Side-chain variants of a nanobody against a fungal 2'-5' RNA ligase superfamily protein

The target is a protein from the leotiomyceta fungi that contains a 2'-5' RNA ligase superfamily domain. The modelled binding site spans strands, helices and loops, and mixes charged, polar and hydrophobic side chains.

Target sequence, possibly one domain of the full protein: MTTSNSHQSSSAPYTADKYARRADHHTPNTAQEEEDSYILALHTDPEHHKRVTALRTQYFPPKLNKLSAHIALFRALPGSHLATIEADISAAAEKQQSFPIATGKAYLLGHGVAIDANIPPARGIYNGLKEKWEDFLSKQDKSFKAHYTIQNKVEDGVPQRTLEELQKNFEGSQGQVDGLSLYRYDRGHWRHMRDFMFPR

Starting binder, a 118-residue nanobody: ELQLVESGGGLVQAGGSLTVSCAASGRTFSKYDMGWSRQAPGKERELVAVIDVGGDIYYADTVKGRFTISRDNAKNTLYLQMNSLKPEDTAMYYCAAWYILHEFLEYWGQGTQVTVSG

This is the structural model for those sequences.
């Protein structure tokens, strides 16, 4: 079993490129081995949020369901850059107007089910922030596909049944994206840190 | 990447006990929900137990009261203590990890065989 530190740097202990080539795809490209992780997600109107969260309540294993429904733009932002991250999020939110969201198709994802979200303006927000943060983002955060995860960690066969039920019973949801929400990952929960609301 | 290696499997008489372990390598073991699945010959894989990063635990009904899952974040190790073993517990046992911030990023070990005779 090899150690994670076998390729420690020599005299320049920290460069963005060196850390970006590590094998893991979810660790930010920073010099820190351990740091707080932050999530940036869309904020949506309460009625749409309630409707999509009800799907998680129904289909996610109850003891493992720690989150309401969410669309993450960035899933593993490094605490070592938090001040810059907050300033950039604030600036991005001040320039954005609220925009519509609609659920799309349900599909199998991992050992569970996800639902697409139709939100083209979110791509613009994501791209703008990604450009600023490229040097420290994890590999997974360098791509974005808007979706809600409504089920995971279930037995084989369960996700296909869930898809069939959704096709029969789920009428979809529409609403508004009206801001961005920042969370800190805290031992299985997302601790809400701050909302960055769009001017309208 | 997280790498997972199971150990501790073997042959046990019905009614006996066995602990299987899963050693994890890679960064930030504490940021993974961890679990065990098993697969008997000719059957679909069954989720056996999950322990999340906050310590909340799920067990399949078939093992409740007999199996105990635990984790040691300092040692990057996941455990499954199996008591009152039955022949139907015979299976390949797989360690699984789900990254907390990307719910469909998952890693699996190669498995360790548990065989319960009698």
């Amino acid at each position: 079993m090899t150690t994670s530190n076998s390729h420690q740097s020599s005299s320049a202990p920290y460069t963005a490129d060196k850390y970006a080539r590590r094998a893991d795809h979810h660790t930010p490209n920073t010099a820190q081995e351990e740091e707080d992780s932050y999530i940036l997600a869309l904020h949506t109107d309460p009625e749409h949020h309630k409707r999509v969260t009800a799907l998680r309540t129904q289909y996610f294993p109850p003891k493992l369901n720690k989150l309401s429904a969410h669309i993450a733009l960035f899933r593993a932002l490094p605490g070592s850059h938090l001040a810059t991250i907050e300033a950039d999020i604030s600036a991005a939110a001040e320039k954005q107007q609220s925009f519509p969201i609609a659920t799309g198709k349900a599909y199998l994802l991992g050992h569970g089910v996800a639902i697409d979200a139709n939100i083209p303006p979110a791509r613009g927000i994501y791209n703008g922030l990604k450009e600023k943060w490229e040097d420290f983002l994890s590999k997974q955060d360098k791509s974005f596909k808007a979706h809600y995860t409504i089920q995971n960690k279930v037995e084989d066969g369960v996700p296909q049944r869930t898809l069939e039920e959704l096709q029969k019973n789920f009428e979809g949801s529409q609403g508004q994206v009206d801001g961005l929400s920042l969370y800190r990952y805290d031992r299985g929960h997302w601790r809400h840190m701050r909302d960055f609301m769009f001017p309208r | 990447e997280l790498q997972l290696v199971e150990s501790g499997g073997g042959l046990v008489q019905a009614g006996g006990s066995l602990t299987v372990s899963c050693a994890a390598s890679g960064r930030t073991f504490s940021k993974y929900d961890m679990g065990w699945s098993r697969q008997a010959p000719g059957k679909e894989r069954e989720l056996v137990a999950v322990i999340d990063v906050g310590g909340d635990i799920y067990y399949a009904d078939t093992v409740k009261g007999r199996f105990t899952i635990s984790r040691d974040n300092a040692k990057n190790t996941l455990y499954l203590q199996m008591n009152s073993l039955k022949p139907e517990d015979t299976a390949m046992y797989y360690c699984a990890a789900w990254y907390i911030l990307h719910e469909f990023l998952e890693y699996w070990g190669q498995g360790t065989q548990v065989t319960v005779s009698g």

Residues are numbered sequentially along each chain, not by an antibody scheme, and CDR1 to CDR3 are the nanobody's variable loops. All structures and binding changes here come from computation, not measurement. Each variant is compared with the template it is made from, the best design so far, which at first is the starting binder.

Asp33Trp replaces a CDR1 aspartate that lies against the target's Lys153 and forms a salt bridge with it. This variant is predicted to lose a great deal of affinity. The model cannot place it reliably, so its contacts are unknown. A bulky neutral ring probably makes a poor substitute for a small acid beside lysine.

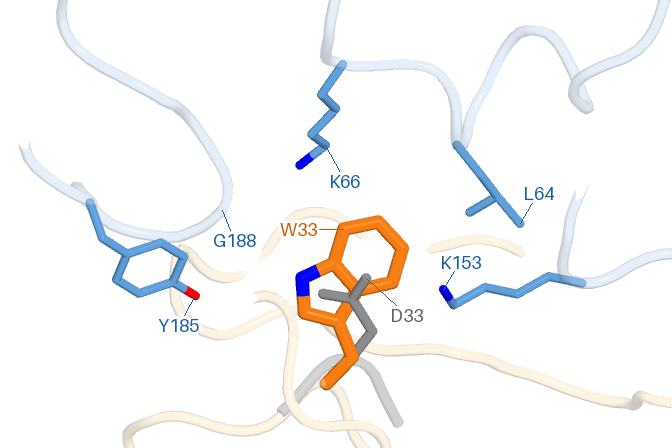
Asp33Trp, with the old side chain in gray, the new one in orange, and target residues including Lys66 and Lys153 in blue. Each close-up shows one of several predicted models, with close polar atoms joined by dashes; the description keeps to bonds found in a majority of the models.

Glu103Leu alters a CDR3 glutamate that pairs with the target's Arg56, touches its Thr149 and makes a backbone hydrogen bond to its Asn152. Per the model, the mutation probably impairs recognition of the target. No dependable pose emerges, but leucine's inability to balance the arginine's charge is a plausible cause.

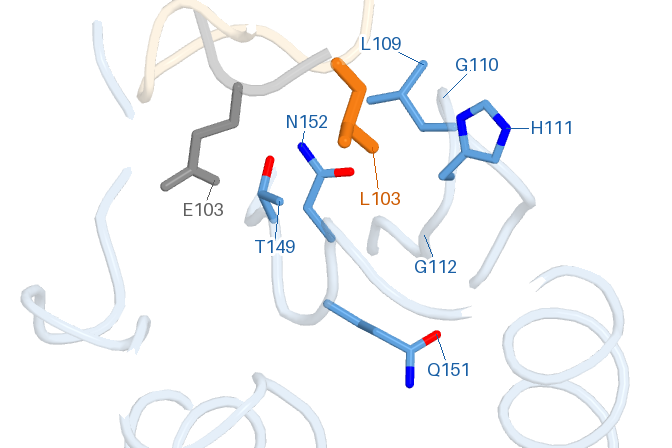
Glu103Leu laid onto the earlier design's pose, near target residues Thr149, Gln151 and Asn152.

Arg27Trp removes a CDR1 arginine that hydrogen-bonds to the backbone of target Glu33 while sitting near another positive charge, target Arg22. This binder should bind about as avidly as the template, which stays unchanged. The pose shifts, and the tryptophan finds no consistent partner. Relief from repulsion may offset the lost hydrogen bond.

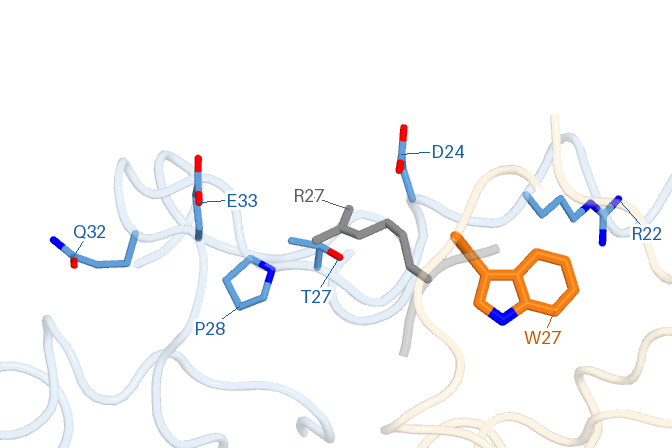
Arg27Trp with the target's Arg22, Asp24 and Glu33.

Phe104Gly deletes a CDR3 ring that rests on the target's Leu109 and His147. The variant is expected to bind more strongly and becomes the template. Glycine only grazes target Leu109, Gly110 and Asn152, and some contacts elsewhere disappear, but the binder's Glu106 now meets target Gly110 and hydrogen-bonds to the backbone of target His111. Removing the ring may let this stretch of CDR3 settle against the target loop.

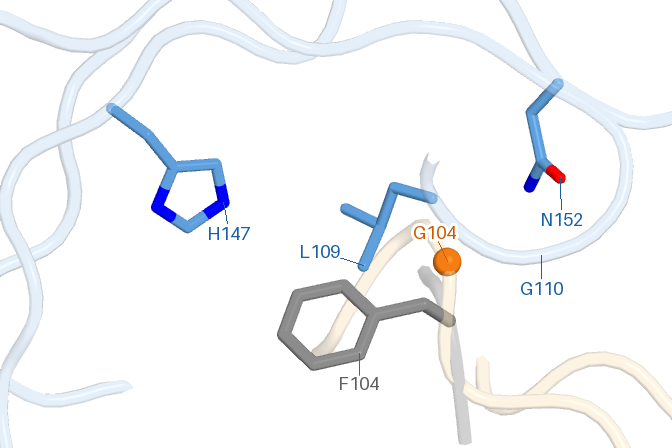
Phe104Gly with the target's Leu109, Gly110, His147 and Asn152.

Glu106Arg reverses the charge of that same glutamate, which touches target Gly110 and hydrogen-bonds to both the side chain and backbone of target His111. Predicted affinity falls sharply. Arginine still bonds to the histidine side chain but misses the backbone, and in the shifted pose the binder's Leu101 leaves target Ala76 and Tyr185. A long hydrogen-bond donor probably cannot fill a role suited to an acceptor.

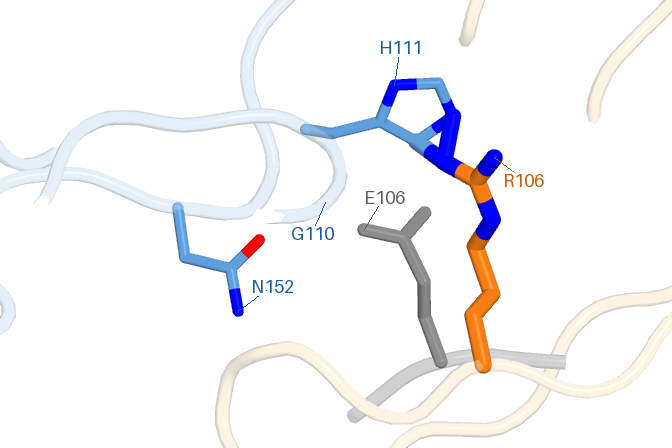
Glu106Arg with the target's Gly110, His111 and Asn152.

Gly104Tyr puts a ring where the binder's glycine skims target Leu109, Gly110 and Asn152. Per the model, this probably impairs recognition severely. Tyrosine leans on target Leu109, but the binder moves and its Glu103 parts from the target's Arg56 and Phe60. As with phenylalanine, bulk here seems to cost more nearby than it earns locally.

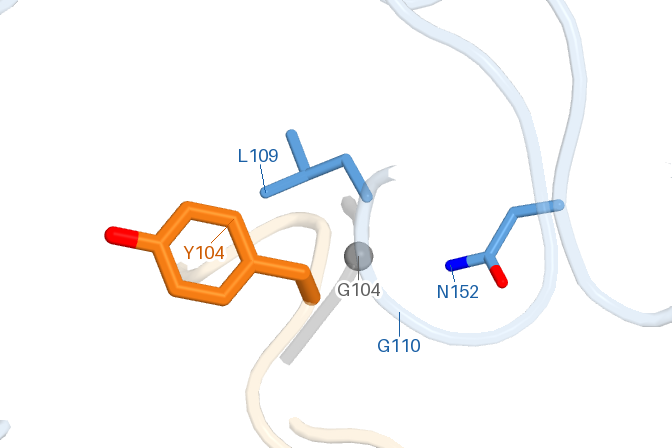
Gly104Tyr with the target's Leu109, Gly110 and Asn152.

Glu103Trp replaces the binder glutamate that, in this template, forms a salt bridge with target Arg56 and lies against target Phe60 and Thr149. The binder is expected to bind far less avidly than the template. Its placement is too uncertain to read contacts from, though lost charge and added bulk are both likely handicaps.

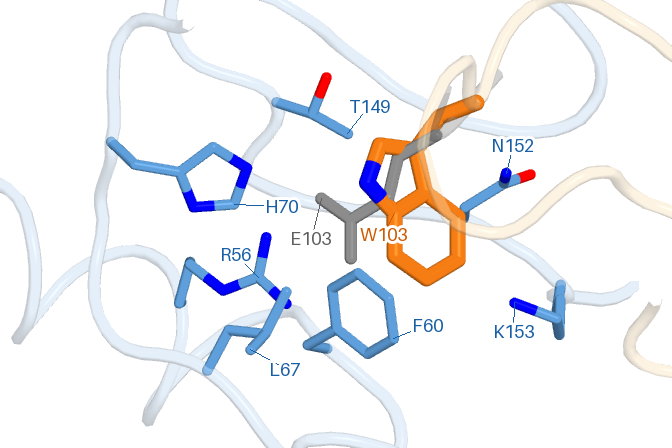
Glu103Trp with target residues including Arg56, Phe60 and Thr149.

Val50Tyr enlarges a CDR2 valine that touches the target's Leu64. In the prediction, this variant binds much less strongly. Tyrosine keeps the leucine contact and reaches target Lys153, while the binder's Asp33 loses its salt bridge to that lysine. The ring appears to displace a charge pair worth more than the contact it adds.

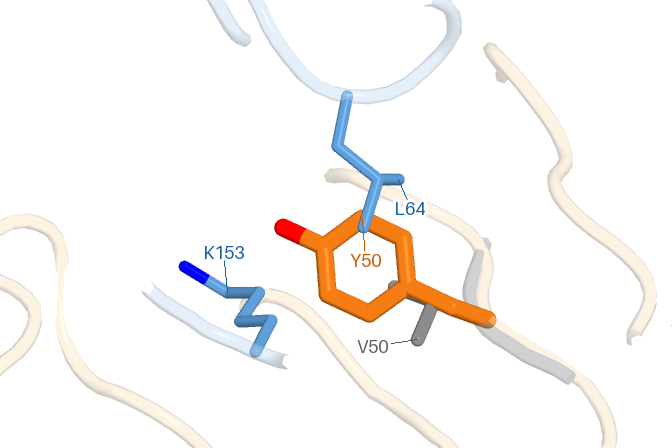
Val50Tyr with the target's Leu64 and Lys153, the old binder laid onto the new pose.

Glu103Asn substitutes a shorter, neutral amide for the binder acid that engages target Arg56, Phe60 and Thr149. The variant loses much of its computed affinity. The pose changes, asparagine makes only glancing contacts, and the binder's Tyr99 and Leu101 lose hydrogen bonds to the target. Taken with leucine and tryptophan, this suggests that the position needs glutamate's charge and reach, and that polarity alone is insufficient.

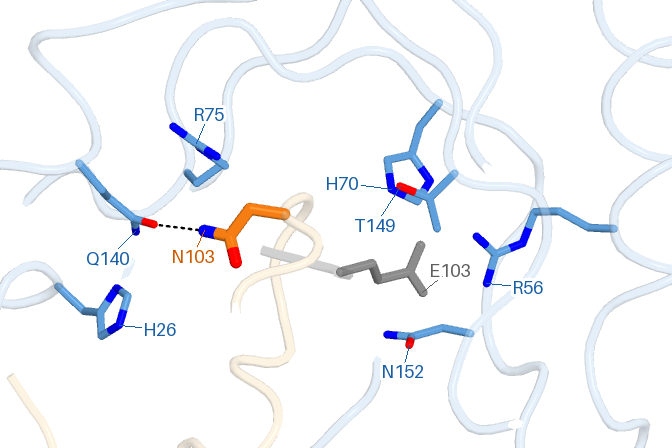
Glu103Asn with target residues including His26, Arg56, Arg75 and Gln140.

His102Tyr and Leu105Thr change CDR3 together. The histidine touches target Arg75 and hydrogen-bonds to target Gln140, while the leucine rests against target His26. Per the model, the pair probably enhances recognition, and both mutations enter the template. Tyrosine contacts the target's Arg75, Gln140 and His147, whereas threonine hardly reaches its His26. The larger ring may cover this surface better, but neither mutation is tested alone, so neither can take the credit.

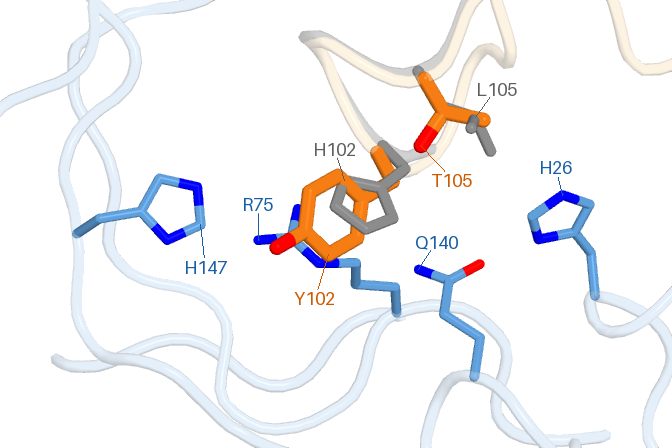
His102Tyr and Leu105Thr with the target's His26, Arg75, Gln140 and His147.

Glu106Ser shortens the binder side chain that lies along target Gly110 and hydrogen-bonds to target His111. The model expects far less avid binding than with the template. Serine keeps a bond to the histidine side chain but loses the backbone bond and the close packing. Arginine also misses that backbone, so glutamate's ability to engage both parts of the histidine probably matters.

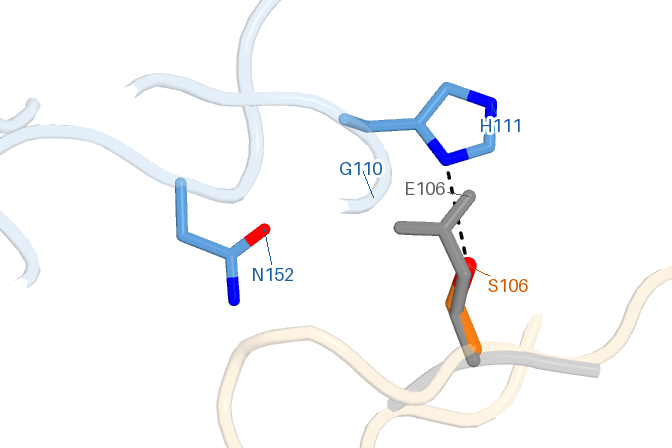
Glu106Ser with the target's Gly110, His111 and Asn152.

Gly104Asp adds a small acid where the binder passes lightly over target Leu109, Gly110 and Asn152. The variant is predicted to bind less strongly. Aspartate contacts target Leu109 and the pose shifts, though the penalty is milder than with tyrosine. Glycine outranks every alternative tried here, which suggests either tight space or a backbone shape that it adopts most easily.

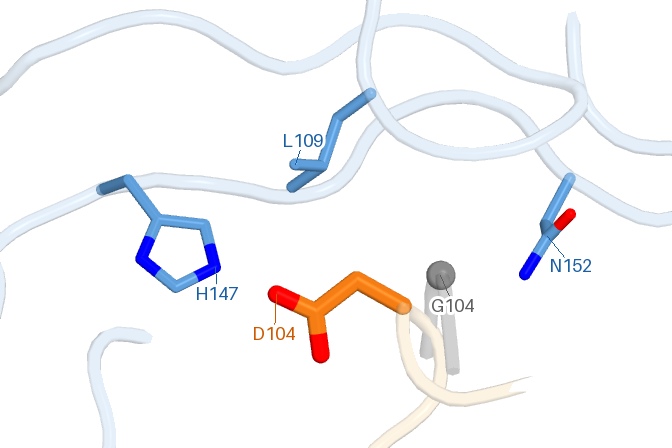
Gly104Asp with the target's Leu109, His147 and Asn152.

Ile100Pro replaces a CDR3 isoleucine that sits against the target's Tyr185. This variant gains predicted affinity and becomes the template. Proline only brushes the tyrosine, but the binder's Leu101 now reaches target Trp190, and its Tyr32 regains the contact and hydrogen bond with target His26 seen in the starting design. Proline restricts the backbone and may hold the loop in a shape that serves its neighbors.

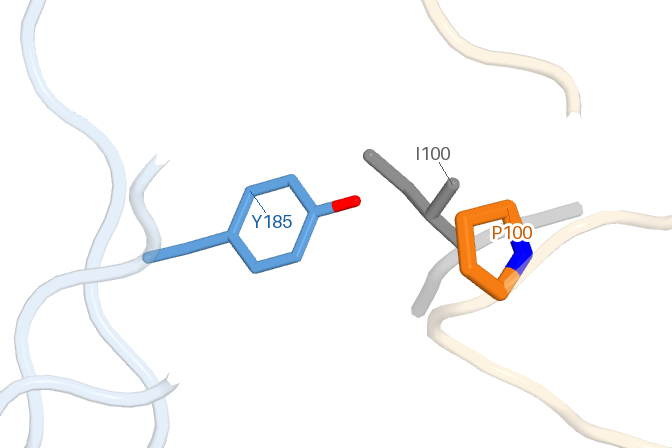
Ile100Pro with the target's Tyr185.

Trp98Glu exchanges a CDR3 ring lying against target Lys153 for an acid. Per the model, recognition probably suffers greatly. Glutamate hydrogen-bonds to target Asn152 instead of pairing with the lysine, the binder shifts, and its framework residues Glu44 and Arg45 lose contacts with target Asp156. The broad ring probably supports the lysine's hydrocarbon chain in a way that an opposite charge does not replace.

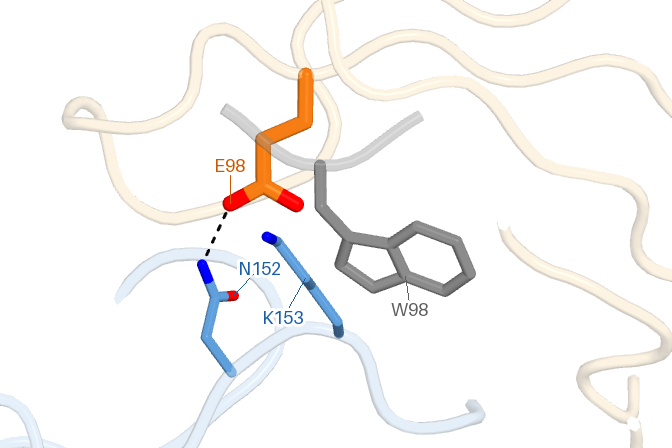
Trp98Glu with the target's Asn152 and Lys153.

Tyr32Pro removes the CDR1 tyrosine that touches and hydrogen-bonds to target His26. This binder is expected to bind less avidly than the template. Proline has no stable target contact, and as the pose moves, the binder's Phe29 picks up contacts while its Thr28 leaves target Asp24. Losing the ring and hydroxyl may be responsible, as may a distortion of the loop.

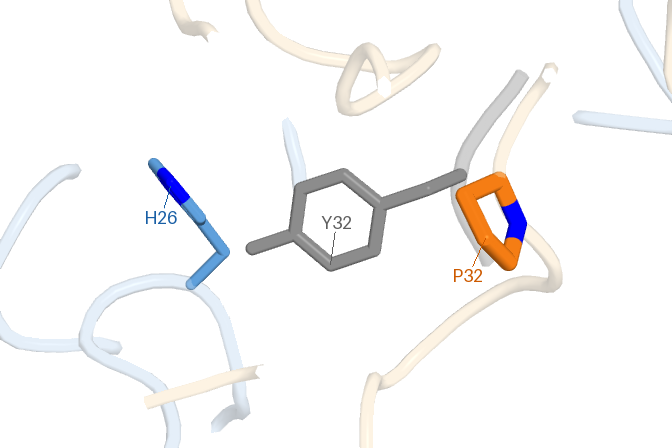
Tyr32Pro with the target's His26.

Leu101Ser alters a CDR3 leucine that nestles among the target's Ile39, Tyr185 and Trp190 and makes a backbone hydrogen bond to its Arg75. The variant is computed to bind much less strongly. Serine retains the backbone bond and the tyrosine contact but reaches neither the isoleucine nor the tryptophan. A small polar group probably leaves this hydrophobic patch poorly covered.

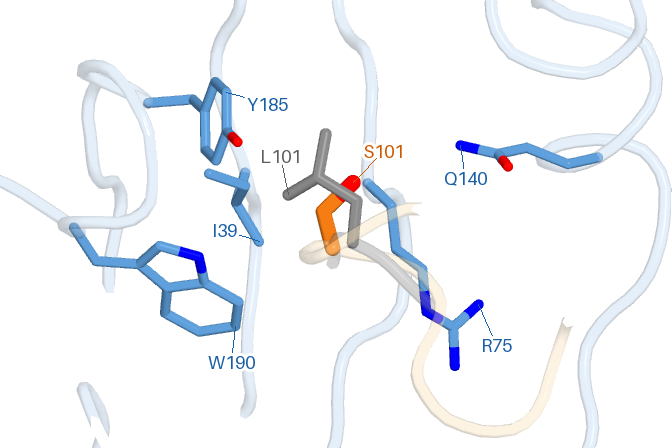
Leu101Ser with target residues including Ile39, Arg75, Tyr185 and Trp190.

The best design overall carries Ile100Pro, His102Tyr, Phe104Gly and Leu105Thr, all in CDR3. It is predicted to bind far better than the starting binder, and its interface is modelled with confidence.

Final sequence: ELQLVESGGGLVQAGGSLTVSCAASGRTFSKYDMGWSRQAPGKERELVAVIDVGGDIYYADTVKGRFTISRDNAKNTLYLQMNSLKPEDTAMYYCAAWYPLYEGTEYWGQGTQVTVSG

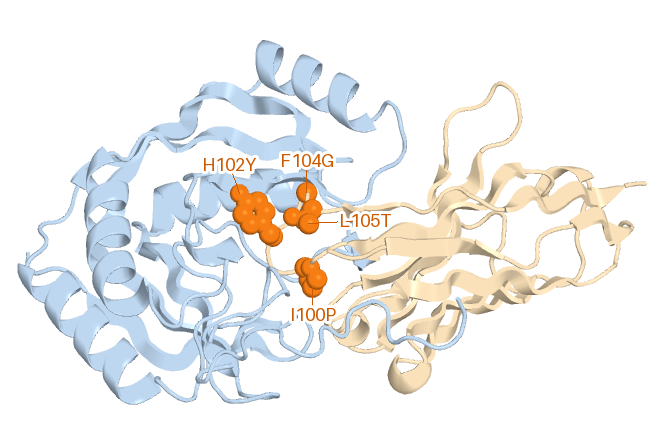
The whole final complex, with the target in pale blue, the binder in pale orange, and side chains that differ from the start as orange spheres.

For this target, the predictions favor a binder with well-placed acids: Asp33 for target Lys153, Glu103 for target Arg56, and Glu106 for the side chain and backbone of target His111. They also favor hydrophobic or aromatic binder residues alongside them, with Leu101 against the target's Ile39, Tyr185 and Trp190, Trp98 along target Lys153, and Tyr32 at target His26.

Around these anchors, the model prefers proline at binder position 100 and glycine at 104, apparently for loop fit more than direct contact, and it prefers Tyr102 and Thr105 as a pair. Binder position 27 tolerates tryptophan without benefit. The predictions argue against replacing the anchoring acids, shrinking the hydrophobic anchors, or adding bulk at binder positions 50 and 104, where a new contact can come at the expense of a nearby salt bridge.